User: A phenylalanine sits on one of the target's helices, near a pair of leucines and some aspartates. The target is a nucleotidyltransferase domain-containing protein from Anaerolineae, possibly a single domain of it, and the design is an 82-residue minibinder.

Target: MIRQMTPLMNNLTSQEAAALQAYATMLRTRFKDQLVEVLLFGSKARGDIHPGSDIDVLVLLAKPDAQALSDARAFGFDVLLTHDIFLSIRVMSQQQWQELAAMDSLFYRNVTKDGLSLLPALA

Starting binder: MSKKEVLKQAIKAFKELKKALKSGGGSGPVASLNPLKRVVYLFVEELKDEDDDEDDKRLKDFARDFEEYVDDFDEELEEELQ

Predicted structure:
């Protein structure tokens, strides 16, 4: 079960939370219905808060072309410019995600267990 | 100028170049990304020789991701010139 991020935003600094919100907004604007999910995962999602901890983000797109994958990565560069935050971004298709689920991959299990949805955290 | 600020300036320059190429509608001469790529390559090489702390490691990884992104766009541009 994928949990919503809003109840656990206290695991992030205000600057980090703003960066993730800006990133999610860019994704929703660009991809609309193609945007399947945006997940915070890893140490920040678990509450293992350390000064050097990565901010790991998974983006799931329904049926992305090369430009969609490129744009989703490029928004991370924009977040560095506007919020001074490094996001560690993974982008994959819904099909790739379902293949990981079918293989019962460790990555899939960890993200599903710990992941916090950024959609629709603002609603 | 800090290493993080150098990276941010390289990103800004690349965005402006991409915007200029797209808004030109294929009517202008093809711009080369080689000068920007050289700046990024030298920056990444300089980072390889630093003592790693957590901030430098994240900066290095992010810079390498940016370099790869520039390379991918440059390859697309070269294909359009064929």

How does the binder meet this site?

Expert: All structures and binding changes here come from computation, with no measurement to confirm them. The binder's first and third helices lie against that phenylalanine, the target's Phe77, and its surroundings. Each candidate is compared with the parent, the best design so far.

User: What about changing the binder's lysine 15 to phenylalanine and aspartate 52 to leucine? Lys15, in the first helix, pairs with the target's Asp78; Asp52, in a loop, has no lasting contact.

Expert: Computed binding goes up, and this candidate becomes the parent. Phe15 rests against the target's Ala74, Phe77, Asp78 and Leu81, Leu52 stays clear, and the binder's Tyr69 now reaches the target's Arg73. Covering nonpolar surface may outweigh the lost salt bridge, though neither replacement is tested alone.

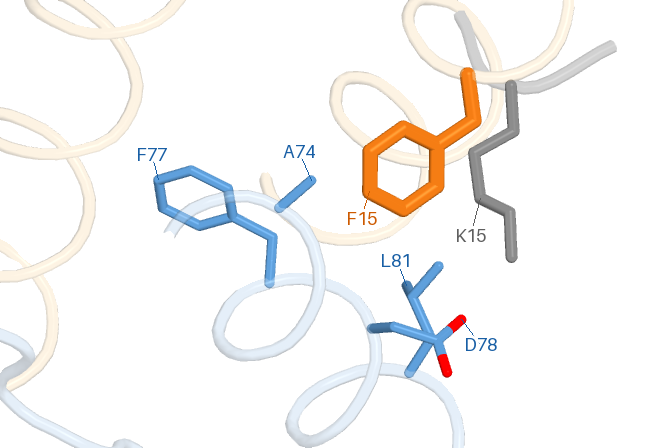
Lysine 15 to phenylalanine, with the old side chain gray, the new one orange, and the target's Ala74, Phe77, Asp78 and Leu81 blue. In every panel, a dashed line is a polar contact in that particular model; some don't hold up in repeat predictions, and the text doesn't count them.

User: And isoleucine 11 to methionine? This first-helix residue touches the target's Phe77 and Leu81.

Expert: That is a predicted loss, so Ile11 stays. The candidate has no reliable placement on the target. Isoleucine's compact, branched shape may fit better than a longer, flexible chain.

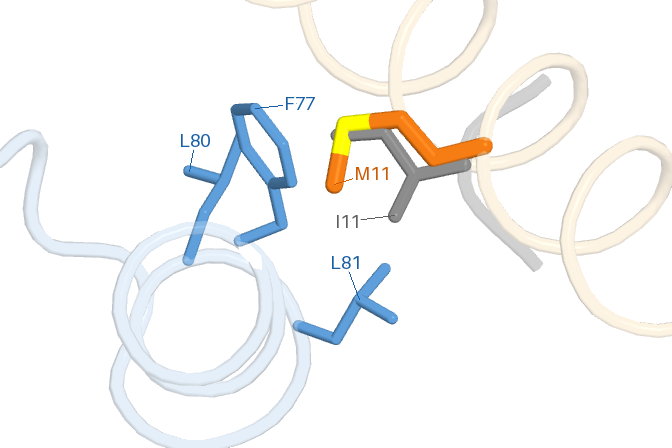
Isoleucine 11 to methionine, with the target's Phe77, Leu80 and Leu81.

User: A helical turn earlier, Leu7 leans on the target's Leu80. What does leucine 7 to glutamate do?

Expert: It is predicted to impair binding greatly and is dropped. The bound arrangement becomes uncertain, plausibly because a polar group makes a poor partner for leucine.

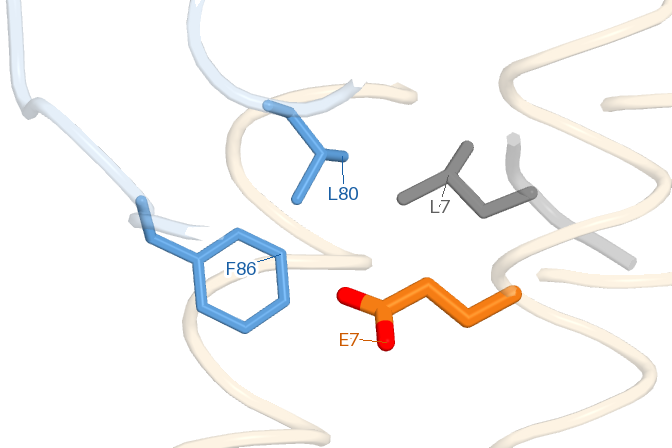
Leucine 7 to glutamate, overlaid on the parent's pose, with the target's Leu80 and Phe86.

User: In the third helix, Arg58 touches the target's loop residue Gly52. How does arginine 58 to glutamine fare?

Expert: The result is a predicted gain and a new parent. Gln58 hydrogen-bonds to the backbone of the target's Gly52 and Ser53 and lies against Gly52 and Phe86. The shorter, neutral side chain seems well matched to the loop's exposed backbone.

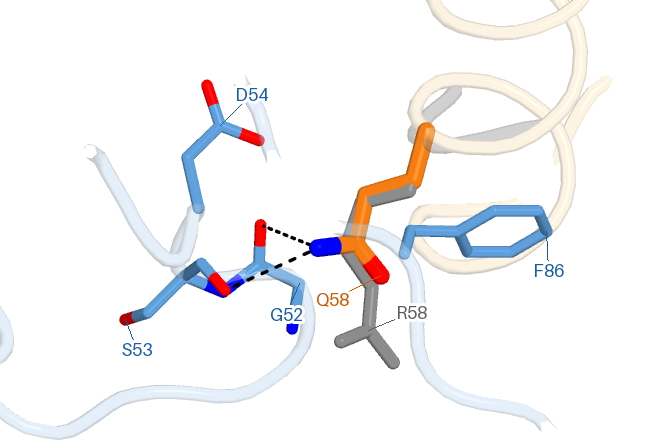
Arginine 58 to glutamine, with the target's Gly52, Ser53, Asp54 and Phe86.

User: Take lysine 12 to arginine with tyrosine 41 to glutamine. Lys12 only grazes the target's Leu81, and Tyr41, in the second helix, has no regular contact.

Expert: The pair is computed to be favorable, and both are kept. Arg12 settles against Leu81, while Gln41 stays off the target. Fuller coverage of that leucine may help, but the two effects cannot be separated.

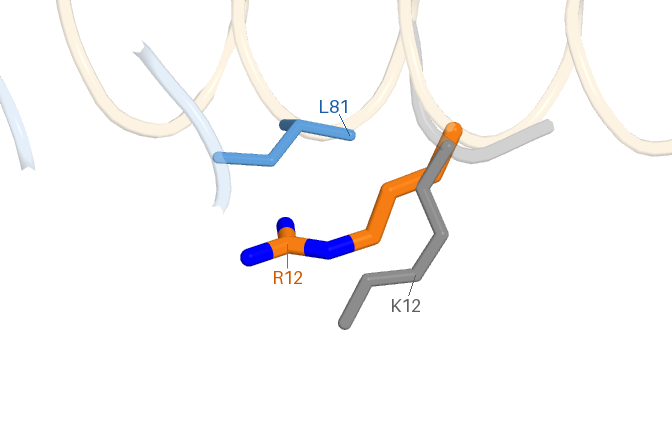
Lysine 12 to arginine, with the target's Leu81.

User: What of lysine 4 to alanine with glutamate 54 to glutamine? Lys4 touches the target's Asp84 and Phe86, forming a salt bridge and a backbone hydrogen bond with Asp84. Glu54, in the third helix, touches the target's Pro51.

Expert: Computed binding goes down sharply, and the parent stands. Ala4 merely brushes Phe86, and Gln54 shifts to the target's Gly52. Losing the hold on Asp84 is the likelier cause, although Gln54 may contribute.

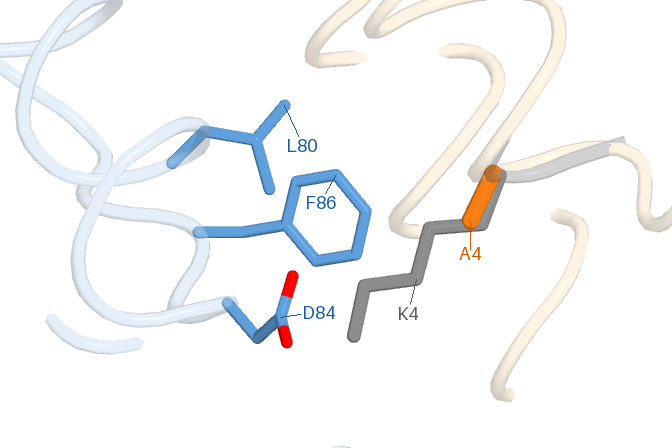
Lysine 4 to alanine, with the target's Leu80, Asp84 and Phe86.

User: Consider glycine 28 to glutamate, in the second helix, and glutamate 78 to arginine, in the third. Neither binder residue keeps contact with the target.

Expert: This candidate is more likely to bind, by the model, and takes over as parent. Neither new side chain engages the target, so contacts do not explain the gain.

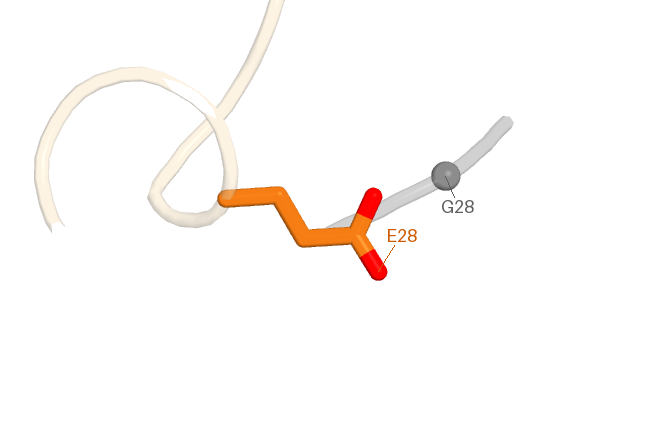
Glycine 28 to glutamate, with the old binder overlaid on the new pose and no target residue near enough to show.

User: Tyr69, in the third helix, hydrogen-bonds to the target's Ser70 and lies across Ser70, Arg73, Ala74 and Phe77. What about tyrosine 69 to glutamate?

Expert: It is computed to be unfavorable, so tyrosine remains. Glu69 forms a salt bridge with Arg73 and still meets Ser70 and Phe77, but loses Ala74 and the hydrogen bond to Ser70's backbone. The charge pair apparently cannot make up for the broad ring.

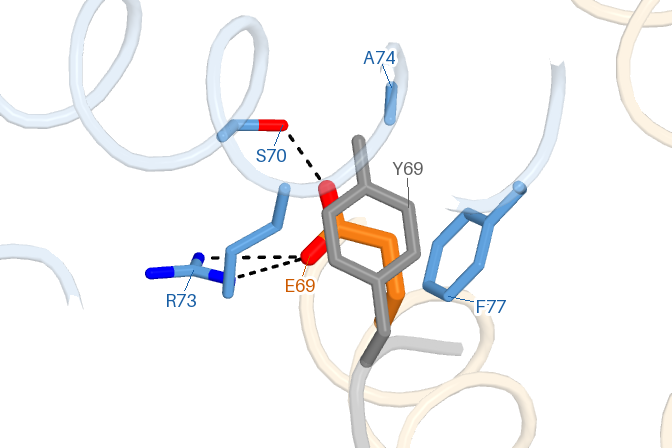
Tyrosine 69 to glutamate, with the target's Ser70, Arg73, Ala74 and Phe77.

User: How about leucine 7 to glutamine with arginine 12 to leucine? The old residues touch the target's Leu80 and Leu81, respectively.

Expert: A large predicted loss rules this pair out, and no dependable pose emerges. As with glutamate, a polar group at position 7 may be the trouble, though Leu12 could share the blame.

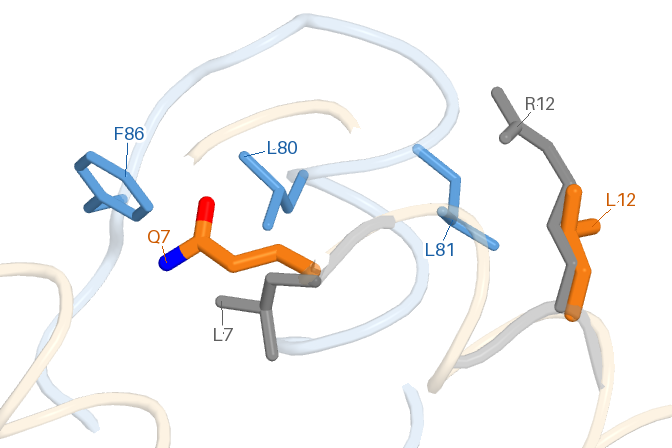
Leucine 7 to glutamine and arginine 12 to leucine, overlaid on the parent's pose, with the target's Leu80, Leu81 and Phe86.

User: Suppose phenylalanine 62 to threonine accompanies tyrosine 69 to glutamate. Phe62, in the third helix, touches the target's Phe77, Leu80 and Phe86, while Tyr69 spans Ser70 to Phe77.

Expert: The candidate is much less likely to bind, by the model, and is set aside. Glu69 again pairs with Arg73. Thr62 keeps both phenylalanines but misses Leu80, as do the binder's Lys4 and Leu7, while its Glu54 picks up Gly52. The loss exceeds that of Glu69 alone, suggesting threonine is too small here.

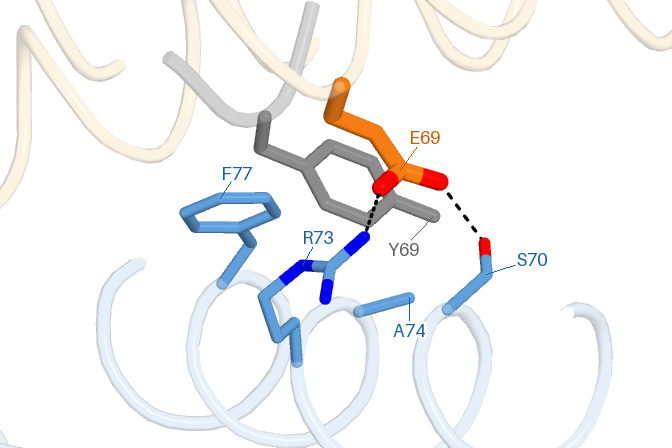
Tyrosine 69 to glutamate in this candidate, with the target's Ser70, Arg73, Ala74 and Phe77.

User: What follows from isoleucine 11 to histidine with arginine 12 to tyrosine? Both old residues touch the target's Leu81, and Ile11 also meets Phe77.

Expert: Together they are predicted to impair binding severely, so neither is kept. The docking is too uncertain to assign contacts. Histidine may suit isoleucine's nonpolar niche poorly, but its share of the loss is unknown.

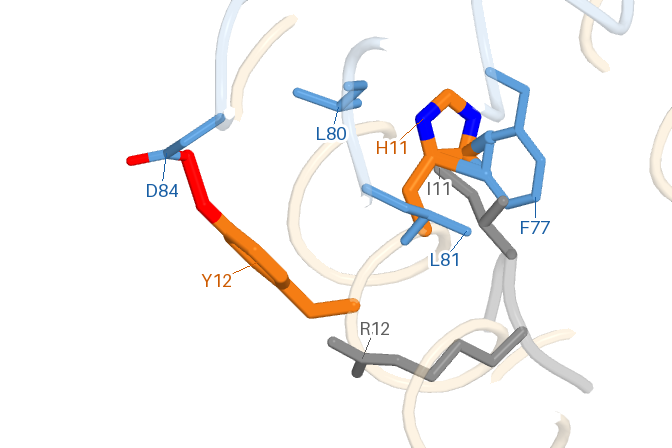
Isoleucine 11 to histidine and arginine 12 to tyrosine, with the target's Phe77, Leu80, Leu81 and Asp84.

User: And glutamate 54 to serine, where the glutamate rests on the target's Pro51?

Expert: Computed binding is essentially unchanged, and the parent stays. Ser54 just skims Pro51 and Gly52, and the binder's Asp61 no longer sits near the like-charged Asp54 of the target. The proline contact seems to matter little.

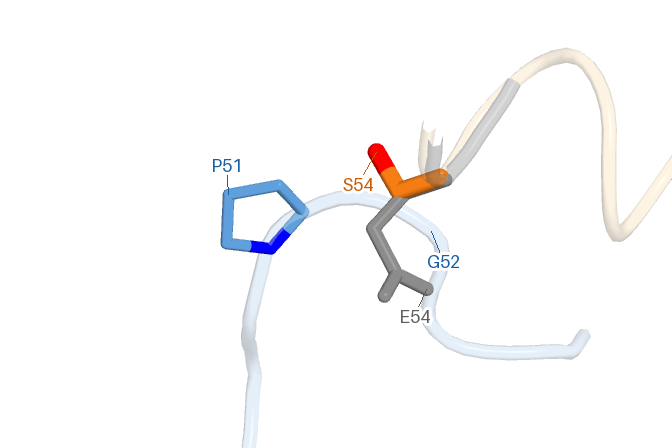
Glutamate 54 to serine, with the target's Pro51 and Gly52.

User: What if glutamate 54 to histidine joins tyrosine 69 to glutamate, altering the contacts with the target's Pro51 and its Ser70 to Phe77 stretch?

Expert: Computed binding goes down, and both are dropped. His54 has no stable contact, Glu69 pairs with Arg73, and the binder's Lys4 loses Leu80. Glu69 alone gives a similar outcome, so it could account for this one.

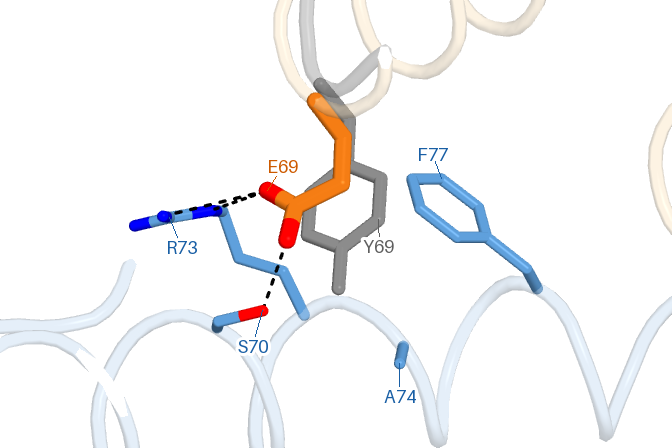
Tyrosine 69 to glutamate in this candidate, with the target's Ser70, Arg73, Ala74 and Phe77.

User: Leu42, in the second helix, has no persistent target contact. What does leucine 42 to aspartate do?

Expert: The prediction hardly moves, and the parent is retained. Asp42 also stays off the target, which may explain the indifference.

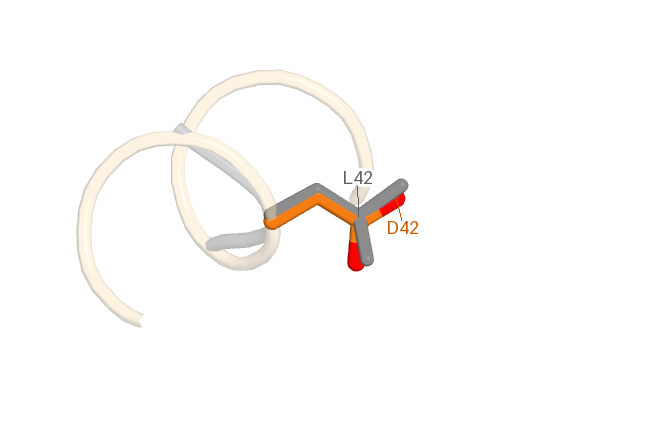
Leucine 42 to aspartate, with no target residue near enough to show.

User: How does tyrosine 69 to glutamate fare with glutamate 76 to lysine? Tyr69 covers the target's Ser70 to Phe77 stretch, and Glu76, further along the third helix, grazes its Ala66.

Expert: The combination is computed to be unfavorable and is not carried forward. Lys76 hydrogen-bonds to the target's Gln67, Glu69 pairs with Arg73, and the binder's Asp61 moves away from the target's Asp54. These apparently fail to offset the missing ring.

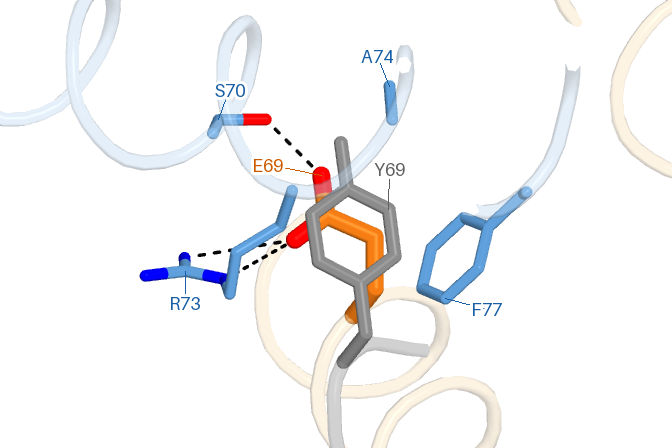
Tyrosine 69 to glutamate in this candidate, with the target's Ser70, Arg73, Ala74 and Phe77.

User: What about lysine 4 to glutamate with lysine 8 to aspartate? Both first-helix lysines pair with the target's Asp84 and touch Leu80; Lys4 also meets Phe86, and Lys8 meets Leu81.

Expert: The predicted loss is large, so the lysines stay. No trustworthy pose is found. The new negative charges probably repel Asp84, though their separate effects are unknown.

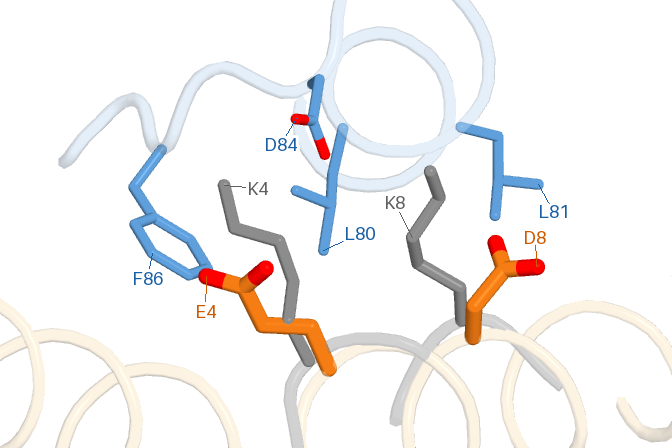
Lysine 4 to glutamate and lysine 8 to aspartate, overlaid on the parent's pose, with the target's Leu80, Leu81, Asp84 and Phe86.

User: Which design comes out best?

Expert: The parent carrying Arg12, Phe15, Glu28, Gln41, Leu52, Gln58 and Arg78. Its predicted binding is far better than the start's, and its interface is modelled with confidence.

Final binder: MSKKEVLKQAIRAFFELKKALKSGGGSEPVASLNPLKRVVQLFVEELKDEDLDEDDKQLKDFARDFEEYVDDFDEELREELQ

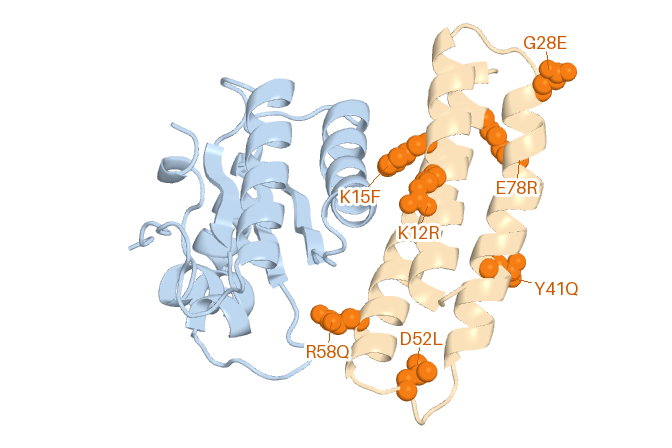
The whole final complex, with the target pale blue, the binder pale orange, and side chains that differ from the start as orange spheres.

User: What does this target want from a binder?

Expert: The predictions favor nonpolar cover over the target's Phe77, Leu80, Leu81 and Phe86, supplied by the binder's Leu7, Ile11 and Phe62, with Leu59 and Phe66 alongside. Phe15 and Arg12 extend that cover, though each arrives with another replacement. Around this patch, they favor lysines at binder positions 4 and 8 for the target's Asp84, glutamine at 58 for the loop backbone, and tyrosine at 69 across Ser70 to Phe77. Binder positions 42 and 54 look more tolerant.

They disfavor polar side chains at 7, methionine at 11, a small residue at 62, acidic residues facing Asp84, and trading the ring at 69 for a salt bridge.